# Substitutions at the interface of a minibinder with PTS Man IIA

The target was PTS Man IIA from Lactobacillaceae.

Target sequence: MTKFLFVTHGHMATGVKSTLEIITGNCSKLTAIDAYVDSKNVVVAVKEYFDQLLDDEQLIMLSDIENGSANQLLYKYLSRPKTFLITGVNLPLLLQIILNDNSELTENDLKKAIEEAKNSIKLFKDYGTDDDDEGSFF

Starting binder sequence: SRERRRLERQYDRLREAMRRDLARTVRRVLRLAGRGRIEEARRLVRRYLKANRVGQARLDALAERIRAQ

This is the structural model for those sequences.
């Protein structure tokens, strides 16, 4: 079984999990930890999470900012078997890996999910001028 | 062996088809959700997961046959 741990500065982790629960109806495989929002020490919370993992469970770790404190905290857990870390996540990435119901996600599975997620970021612009209002708002 | 390589190609084709189906499903789910059609998005997720169990079982069977080569 594959589980997911998302650690962020502020309420990003629980906010994104809330969106995923709305969309999918069940997001129990994703554990969200919001760092720096209350008195709970994120180092302790992450340690308690890992203490509860079963040895045969795969883990995909996710963090908000490359080289941020959440990413640095999780980096030391990469020595655990069947464990990956992805940073700079967005909603399409999370949806893709959470719905990927394979018995075990491979490095190639994750690389492809990342490419799809990068391609989901799009710029929209109203290219119309006031004289030529083709770019009406969406 | 030739048989092992044949099975590996079948495995790779099925896995890639399943990945494309997942990517397509995610885009549809997000489109539905973005339009406020939340229950339709949830039904699509449930339908996908049920169907995907069949595909996963086929992958597992191919993997077992490959190991036996």
């Amino acid at each position: 079984m594959t589980k997911f741990l998302f650690v962020t500065h502020g309420h990003m982790a629980t906010g994104v999990k809330s969106t995923l629960e709305i969309i999918t109806g069940n997001c129990s495989k994703l554990t969200a930890i919001d760092a720096y929002v209350d008195s709970k020490n994120v180092v302790v919370a992450v340690k308690e999470y890992f203490d509860q993992l079963l040895d045969d469970e795969q883990l995909i770790m996710l963090s908000d900012i490359e080289n941020g404190s959440a990413n640095q905290l999780l980096y030391k857990y990469l020595s655990r078997p069947k464990t990956f870390l992805i940073t700079g996540v967005n909603l399409p990435l999370l949806l893709q890996i959470i719905l990927n119901d394979n018995s075990e996600l491979t490095e190639n599975d994750l690389k492809k999910a990342i490419e799809e997620a990068k391609n989901s970021i799009k710029l929209f612009k109203d290219y119309g001028t006031d004289d030529d209002d083709e770019g009406s708002f969406f | 062996s030739r048989e092992r390589r044949r099975l590996e190609r079948q495995y790779d084709r099925l896995r890639e088809a399943m990945r494309r189906d997942l990517a397509r499903t995610v885009r549809r789910v997000l489109r539905l959700a973005g339009r406020g059609r939340i229950e339709e998005a949830r039904r699509l997720v449930r339908r996908y997961l049920k169907a995907n169990r069949v595909g996963q079982a086929r992958l597992d069977a191919l993997a077992e046959r490959i190991r036996a080569q």

All structures and effects on binding described here came from computation rather than experiment.

## Binder helices along the hydrophobic surface

The first mutant was L22D/R42Y. Binder Leu22, in helix 1, had rested on target Leu99 and Asn100, while Arg42, in helix 2, had hydrogen-bonded to the backbone of target Glu21 and Ile22. The modelled interaction became much weaker, and the starting design remained the parent sequence. No reliable binding mode emerged, but burying a carboxylate and removing arginine's hydrogen-bond donors were both plausible costs.

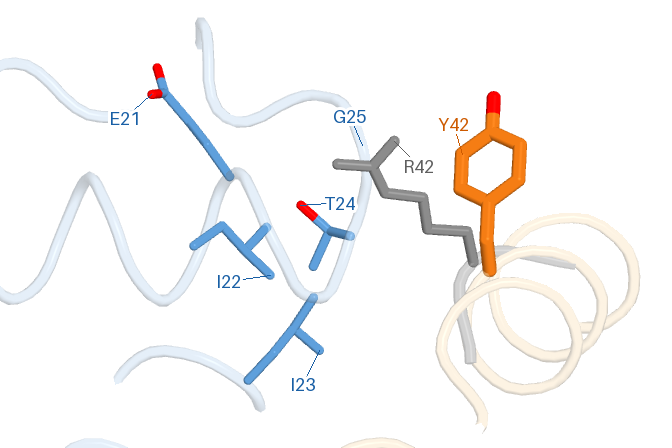
R42Y laid onto the starting pose, with the old side chain in gray, the new one in orange and target Glu21 to Gly25 in blue. Throughout, dashed lines are the polar contacts of just the one model drawn; a bond that most other predictions lack is treated as absent in the text.

R20E/Q56K changed binder Arg20, which had no persistent partner, and Gln56, which lay against target Asn102. The modelled interaction grew stronger, and this mutant became the parent sequence. Lys56 reached target Asp101 as well as Asn102, while Glu20 made no lasting contact. A positive charge beside the acidic loop residue may have helped, although neither substitution was tested alone.

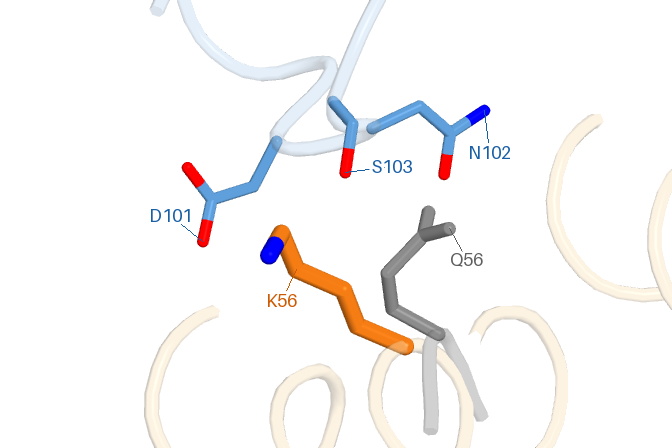
Q56K beside target Asp101, Asn102 and Ser103.

In A23N/V26Q, amides replaced binder Ala23, which touched target Glu116, and Val26, which sat on target Leu95 and Gln96. The result was a weaker modelled interaction. The new side chains hydrogen-bonded to target Gln96 and the Pro92 backbone, respectively, but the salt bridge from binder Arg27 to target Glu116 disappeared. The added bonds probably did not repay the cost of removing polar groups from water.

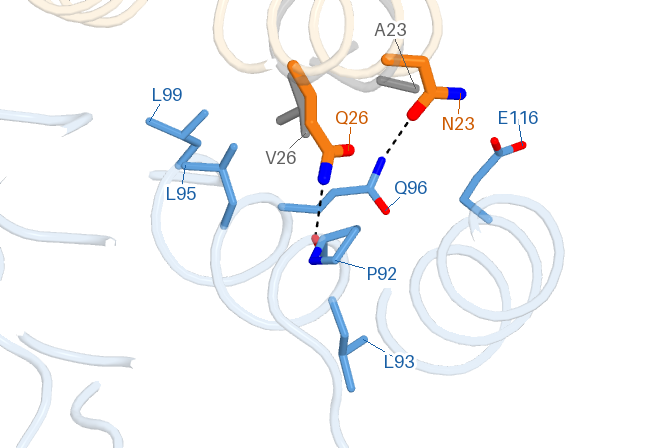
A23N/V26Q with target Pro92, Leu95, Gln96 and Glu116.

V26L/R42K altered the same valine and the binder arginine that held the backbone of target Glu21 and Ile22. It weakened the modelled interaction sharply, leaving no dependable placement of the binder. Leucine may have been too large, and lysine may have been unable to reproduce arginine's hydrogen-bond geometry.

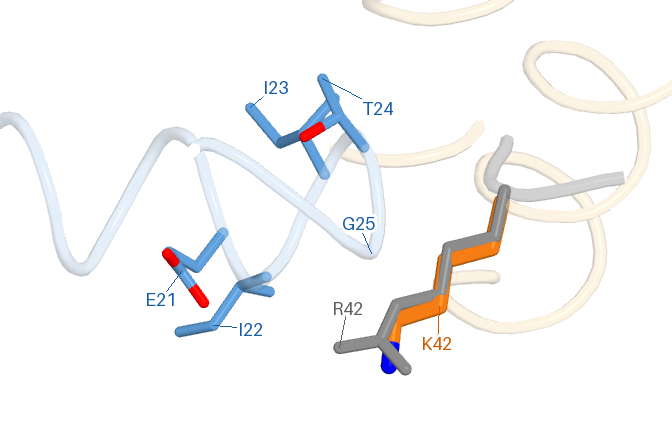
R42K near target Glu21 to Gly25.

Binder Val45 contacted target Thr24 and Leu99, and binder Tyr48 only grazed Leu99. With V45A/Y48W, the modelled interaction got weaker. Trp48 settled against the target leucine, but Ala45 scarcely reached it and lost Thr24, suggesting that bulk a helical turn away could not replace the valine's packing.

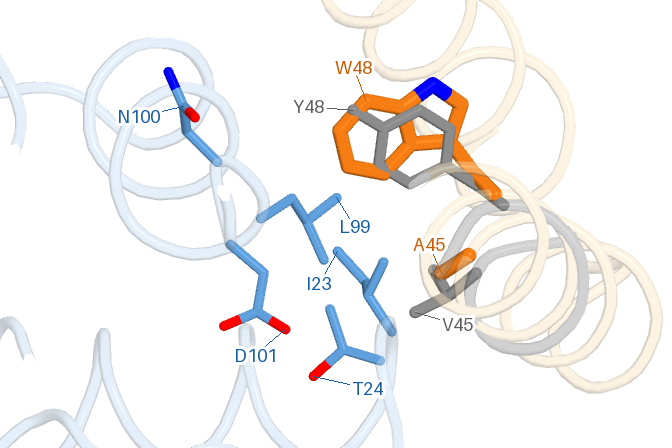
V45A/Y48W with target Thr24, Leu99 and their neighbours.

L22I/V29Y exchanged the binder leucine lying on target Leu99 and Asn100, together with a valine that brushed target Ile23. A much weaker modelled interaction followed, with no trustworthy arrangement of the complex. Branching near the backbone or the added aromatic ring might have disrupted the fit of helix 1.

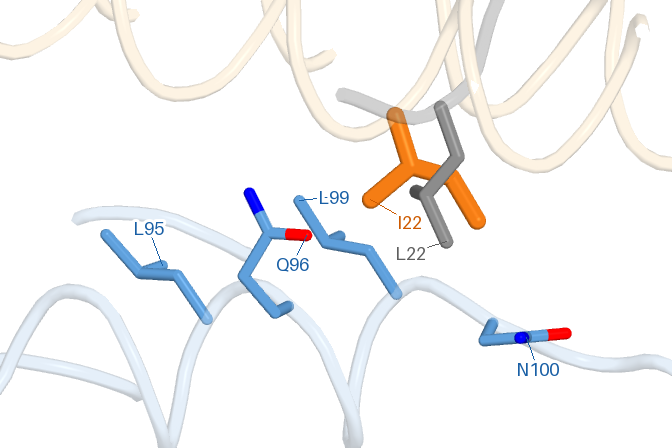
L22I near target Leu95, Gln96, Leu99 and Asn100.

## Around target Leu99 and the adjoining loop

M18Q/Y48H changed two marginal binder contacts, Met18 near target Asn102 and Tyr48 near target Leu99. The modelled interaction strengthened, and both substitutions entered the parent sequence. Gln18 hydrogen-bonded to Asn102 and His48 to the Leu99 backbone, while binder Arg19 gained contacts with target Thr106, Asn108 and Asp109. Polar side chains seemed to suit this edge, where partners were within reach.

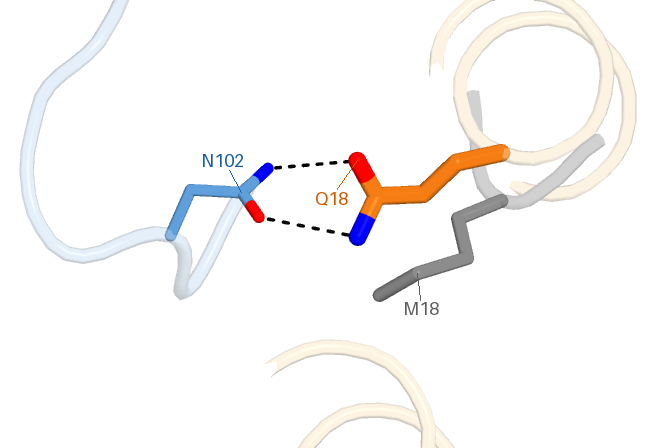
M18Q beside target Asn102.

V45A/D60E shortened the binder valine on target Thr24 and Leu99 and lengthened Asp60, which had skimmed target Ser103. The modelled interaction was far weaker. Ala45 retained only Leu99, and Glu60 found no stable partner, so reduced hydrophobic packing was a likely contributor.

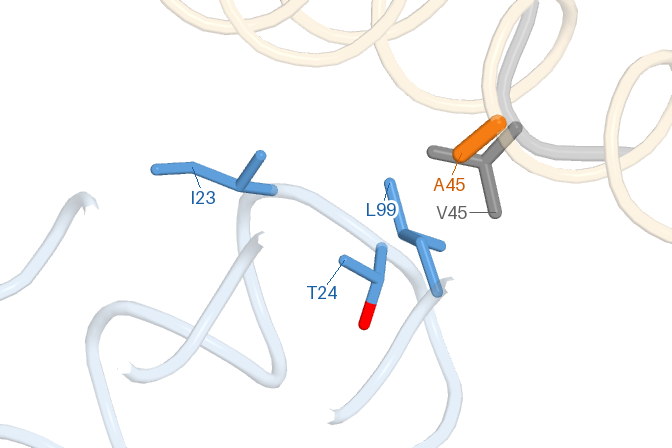
V45A with target Ile23, Thr24 and Leu99.

R13A/V45A paired the same truncation with one at binder Arg13, which made no sustained target contact. Again the modelled interaction weakened greatly. This time Ala45 kept target Thr24 and lost Leu99. Although never tested alone, alanine appeared too short to span both residues in any mutant that carried it.

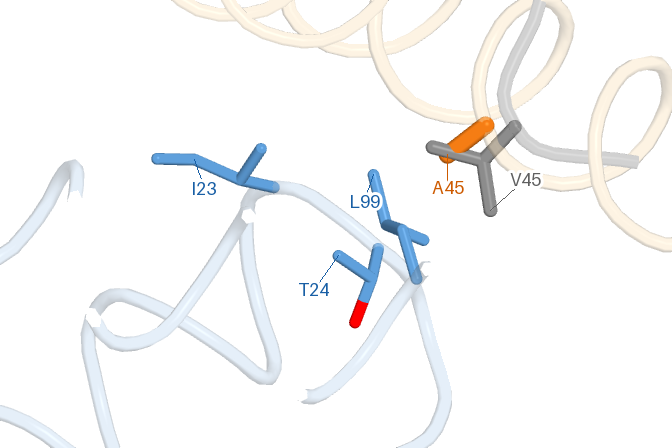
V45A from R13A/V45A, with target Ile23, Thr24 and Leu99.

T25A/A41S replaced binder Thr25, which lacked a regular partner, and Ala41, which lightly touched target Ile23. It produced a far weaker modelled interaction. Ser41 hydrogen-bonded to the Ile23 backbone, but binder Gln18 and Arg19 lost their bonds to target Asn102 and Thr106. The binder may have shifted, although the local contacts did not explain so large an effect.

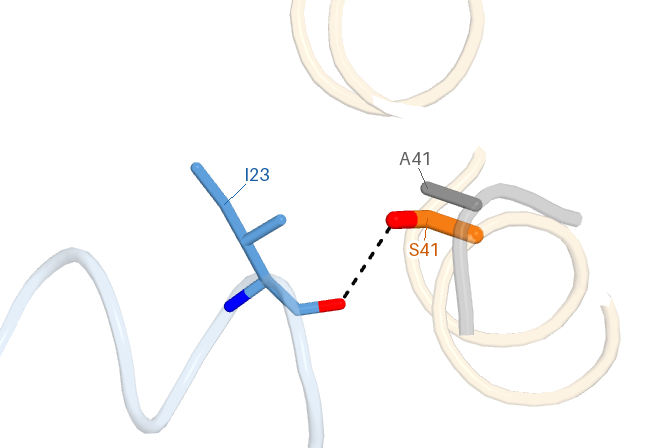
A41S beside target Ile23.

Q18M/K56Q restored two starting residues where binder Gln18 and Lys56 had hydrogen-bonded to target Asn102 and Ser103, respectively. The reversion weakened the modelled interaction. Met18 hardly met Asn102, Gln56 merely rested against it, and binder Arg19 lost contacts as well. This was consistent with a useful role for polar bonds to the loop.

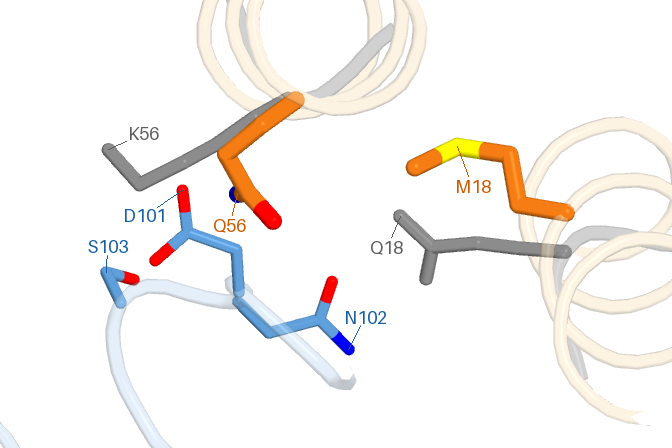
Q18M/K56Q with target Asp101, Asn102 and Ser103.

L49R/K56Q combined the same lysine reversion with a change at binder Leu49, which lay on target Asp101. Here too the modelled interaction became weaker. Arg49 bonded to the backbone of target Asn26 and Gln56 to target Ser103, but binder Arg19 lost contacts with target Thr106, Asn108 and Asp109. Those losses may have outweighed the new bonds.

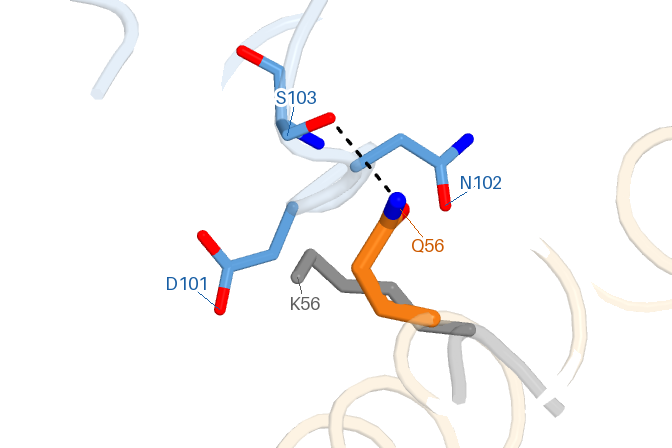
K56Q near target Asp101, Asn102 and Ser103.

## The charged flank and its neighbouring surfaces

Binder Arg15 and, by this stage, Glu20 formed salt bridges with target Asp109 and Lys112, respectively. R15K/E20R made the modelled interaction weaker. Lys15 preserved its bridge, whereas Arg20 had no steady partner and binder Arg19 sat close to the like-charged Lys112. Losing the negative charge opposite this target lysine was a probable cause.

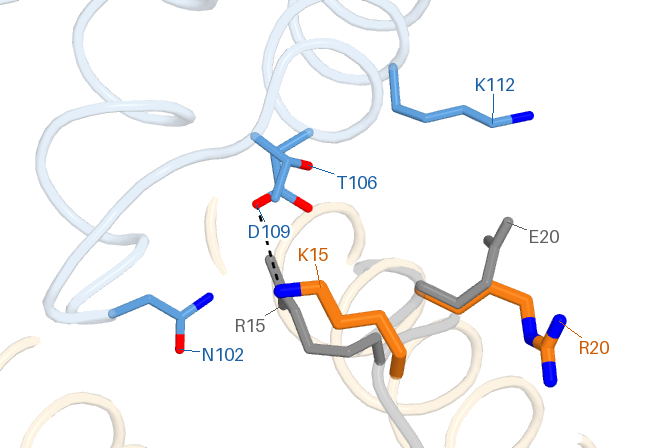
R15K/E20R with target Asn102, Thr106, Asp109 and Lys112.

A33M/R42H changed binder Ala33, on target Ile23, and Arg42, bonded to the backbone of target Glu21 and Ile22. The modelled interaction lost strength. Met33 stayed on Ile23 and His42 kept the bond to Ile22, but the Glu21 bond vanished, as did the contact between binder Ile38 and target Ile22. Histidine presumably lacked arginine's reach.

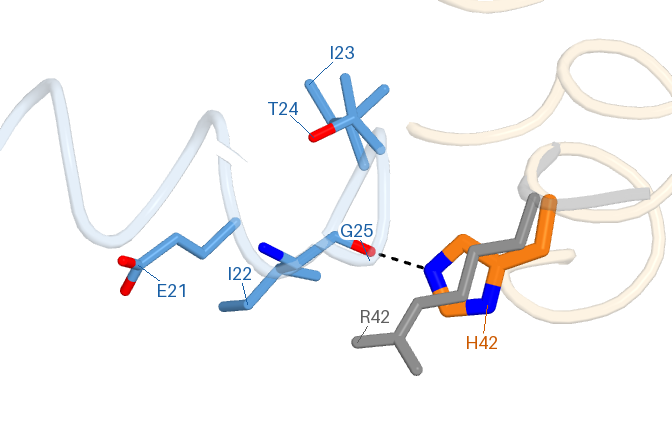
R42H beside target Glu21 to Gly25.

R19K/L22A replaced binder Arg19, which engaged target Thr106, Asn108, Asp109 and Lys112, and the leucine on target Leu99 and Asn100. A large weakening of the modelled interaction resulted. Lys19 turned toward target Asn100 and Ser103, and Ala22 kept only a faint contact with Asn100. Both the disrupted polar network and the lost hydrophobic packing could have contributed.

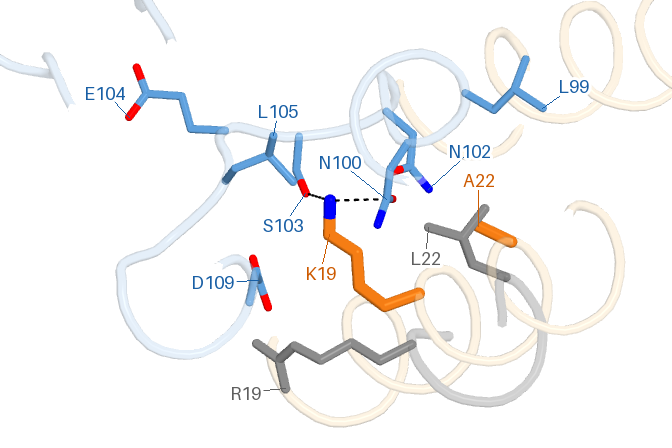
R19K/L22A with target Leu99, Asn100, Ser103 and Asp109.

V54P/L59I altered helix 2 at Val54, which had no consistent target contact, and Leu59, which just reached target Asn102. The modelled interaction got stronger, and the pair was carried into the parent sequence. Neither new residue steadily touched the target, although binder Leu22 gained a contact with target Gln96. The contacts offered little explanation; proline, which usually disturbs helices, may have adjusted the binder's shape.

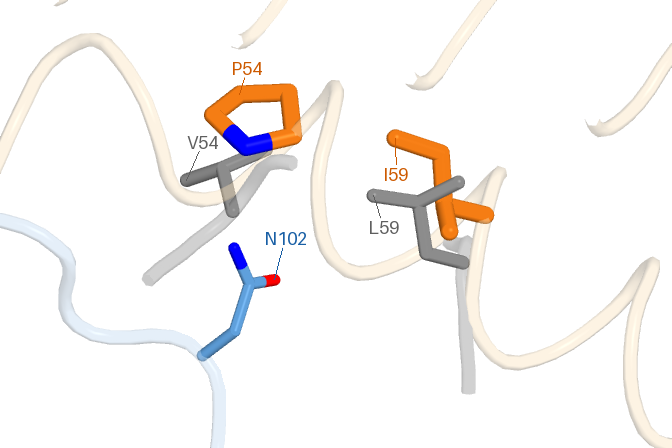
V54P/L59I with target Asn102.

L22F/R42M changed binder Leu22, now on target Gln96, Leu99 and Asn100, and the arginine bonded to the backbone of target Glu21 and Ile22. The modelled interaction became far weaker, and the binder could not be positioned with confidence. Methionine could not donate the arginine's hydrogen bonds, and phenylalanine may have crowded the leucine's site.

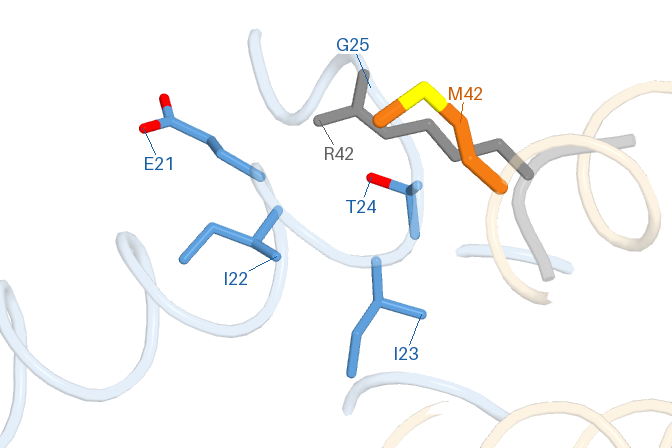
R42M near target Glu21 to Gly25.

V26I/I38Y enlarged binder Val26, on target Leu95 and Gln96, and binder Ile38, on target Ile22. This left the modelled interaction much weaker. Both new residues kept those partners, yet binder Arg19 lost its hydrogen bond to target Thr106 and its salt bridge with Asp109. The extra bulk may have displaced helix 1.

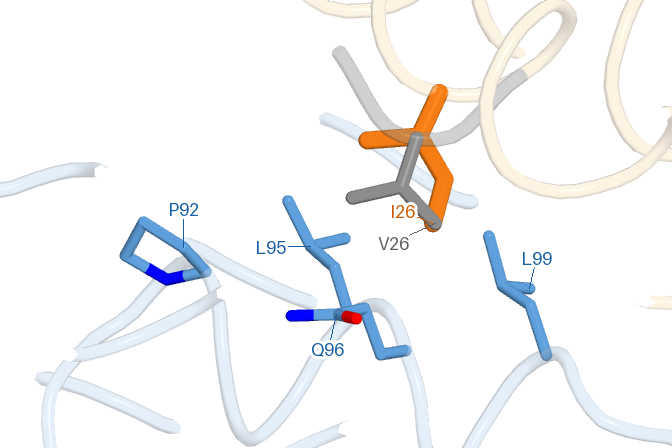
V26I with target Pro92, Leu95, Gln96 and Leu99.

E20D/A41K shortened the binder glutamate paired with target Lys112 and extended the alanine that grazed target Ile23. The modelled interaction weakened severely. Asp20 kept the salt bridge, and Lys41 lay against Ile23, which lost its contact with binder Ala33. A long, charged side chain probably suited this hydrophobic spot poorly, although the shorter acid could also have mattered.

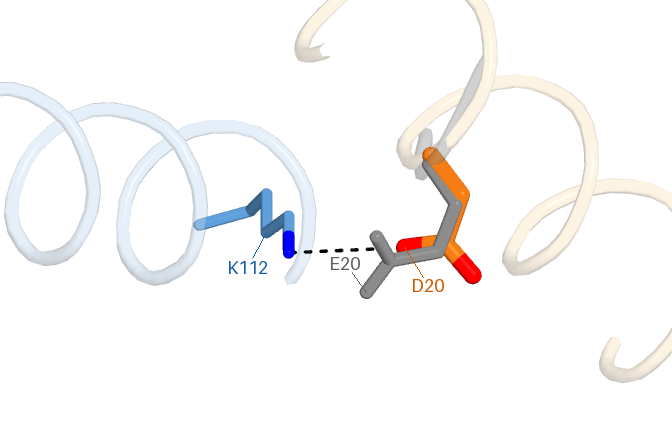
E20D beside target Lys112.

## The interface as a whole

The best design carried M18Q/R20E/Y48H/V54P/Q56K/L59I. Its interface was predicted with confidence, and its modelled interaction was far stronger than that of the starting binder.

Final binder sequence: SRERRRLERQYDRLREAQREDLARTVRRVLRLAGRGRIEEARRLVRRHLKANRPGKARIDALAERIRAQ

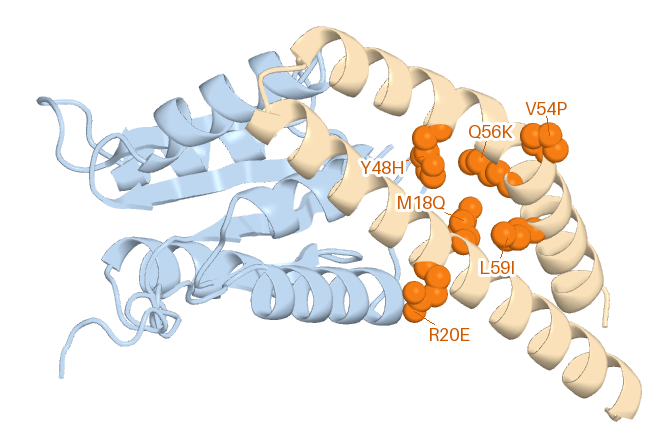
The final complex, with the target in pale blue, the binder in pale orange and the substituted side chains as orange spheres.

The predictions favored a closely fitted aliphatic core. Binder Leu22, Val26, Leu30 and Val45 covered target Pro92, Leu95, Gln96 and Leu99, while binder Ala33 and Ile38 met target Ile23 and Ile22. Beside this core they favored arginine at binder position 42, donating hydrogen bonds to the backbone of target Glu21 and Ile22. Every mutant that replaced binder Leu22, Val26, Arg42 or Val45 had a weaker modelled interaction, although each carried two substitutions.

Around the core, the predictions favored complementary charges and hydrogen bonds: binder Arg15 and Arg19 opposite target Asp109, binder Glu20 opposite target Lys112, and binder Arg27 opposite target Glu116. The target loop at Asp101 and Asn102 suited binder Gln18 and Lys56. Binder His48, Pro54 and Ile59 arrived in favorable pairs but were not among the final steady contacts, so their individual value remained uncertain.

The predictions disfavored mutants that put polar or bulkier residues in the core, trimmed binder Leu22 or Val45, or enlarged binder Ala41. A new hydrogen bond was often insufficient when existing packing or the network around binder Arg19 was lost.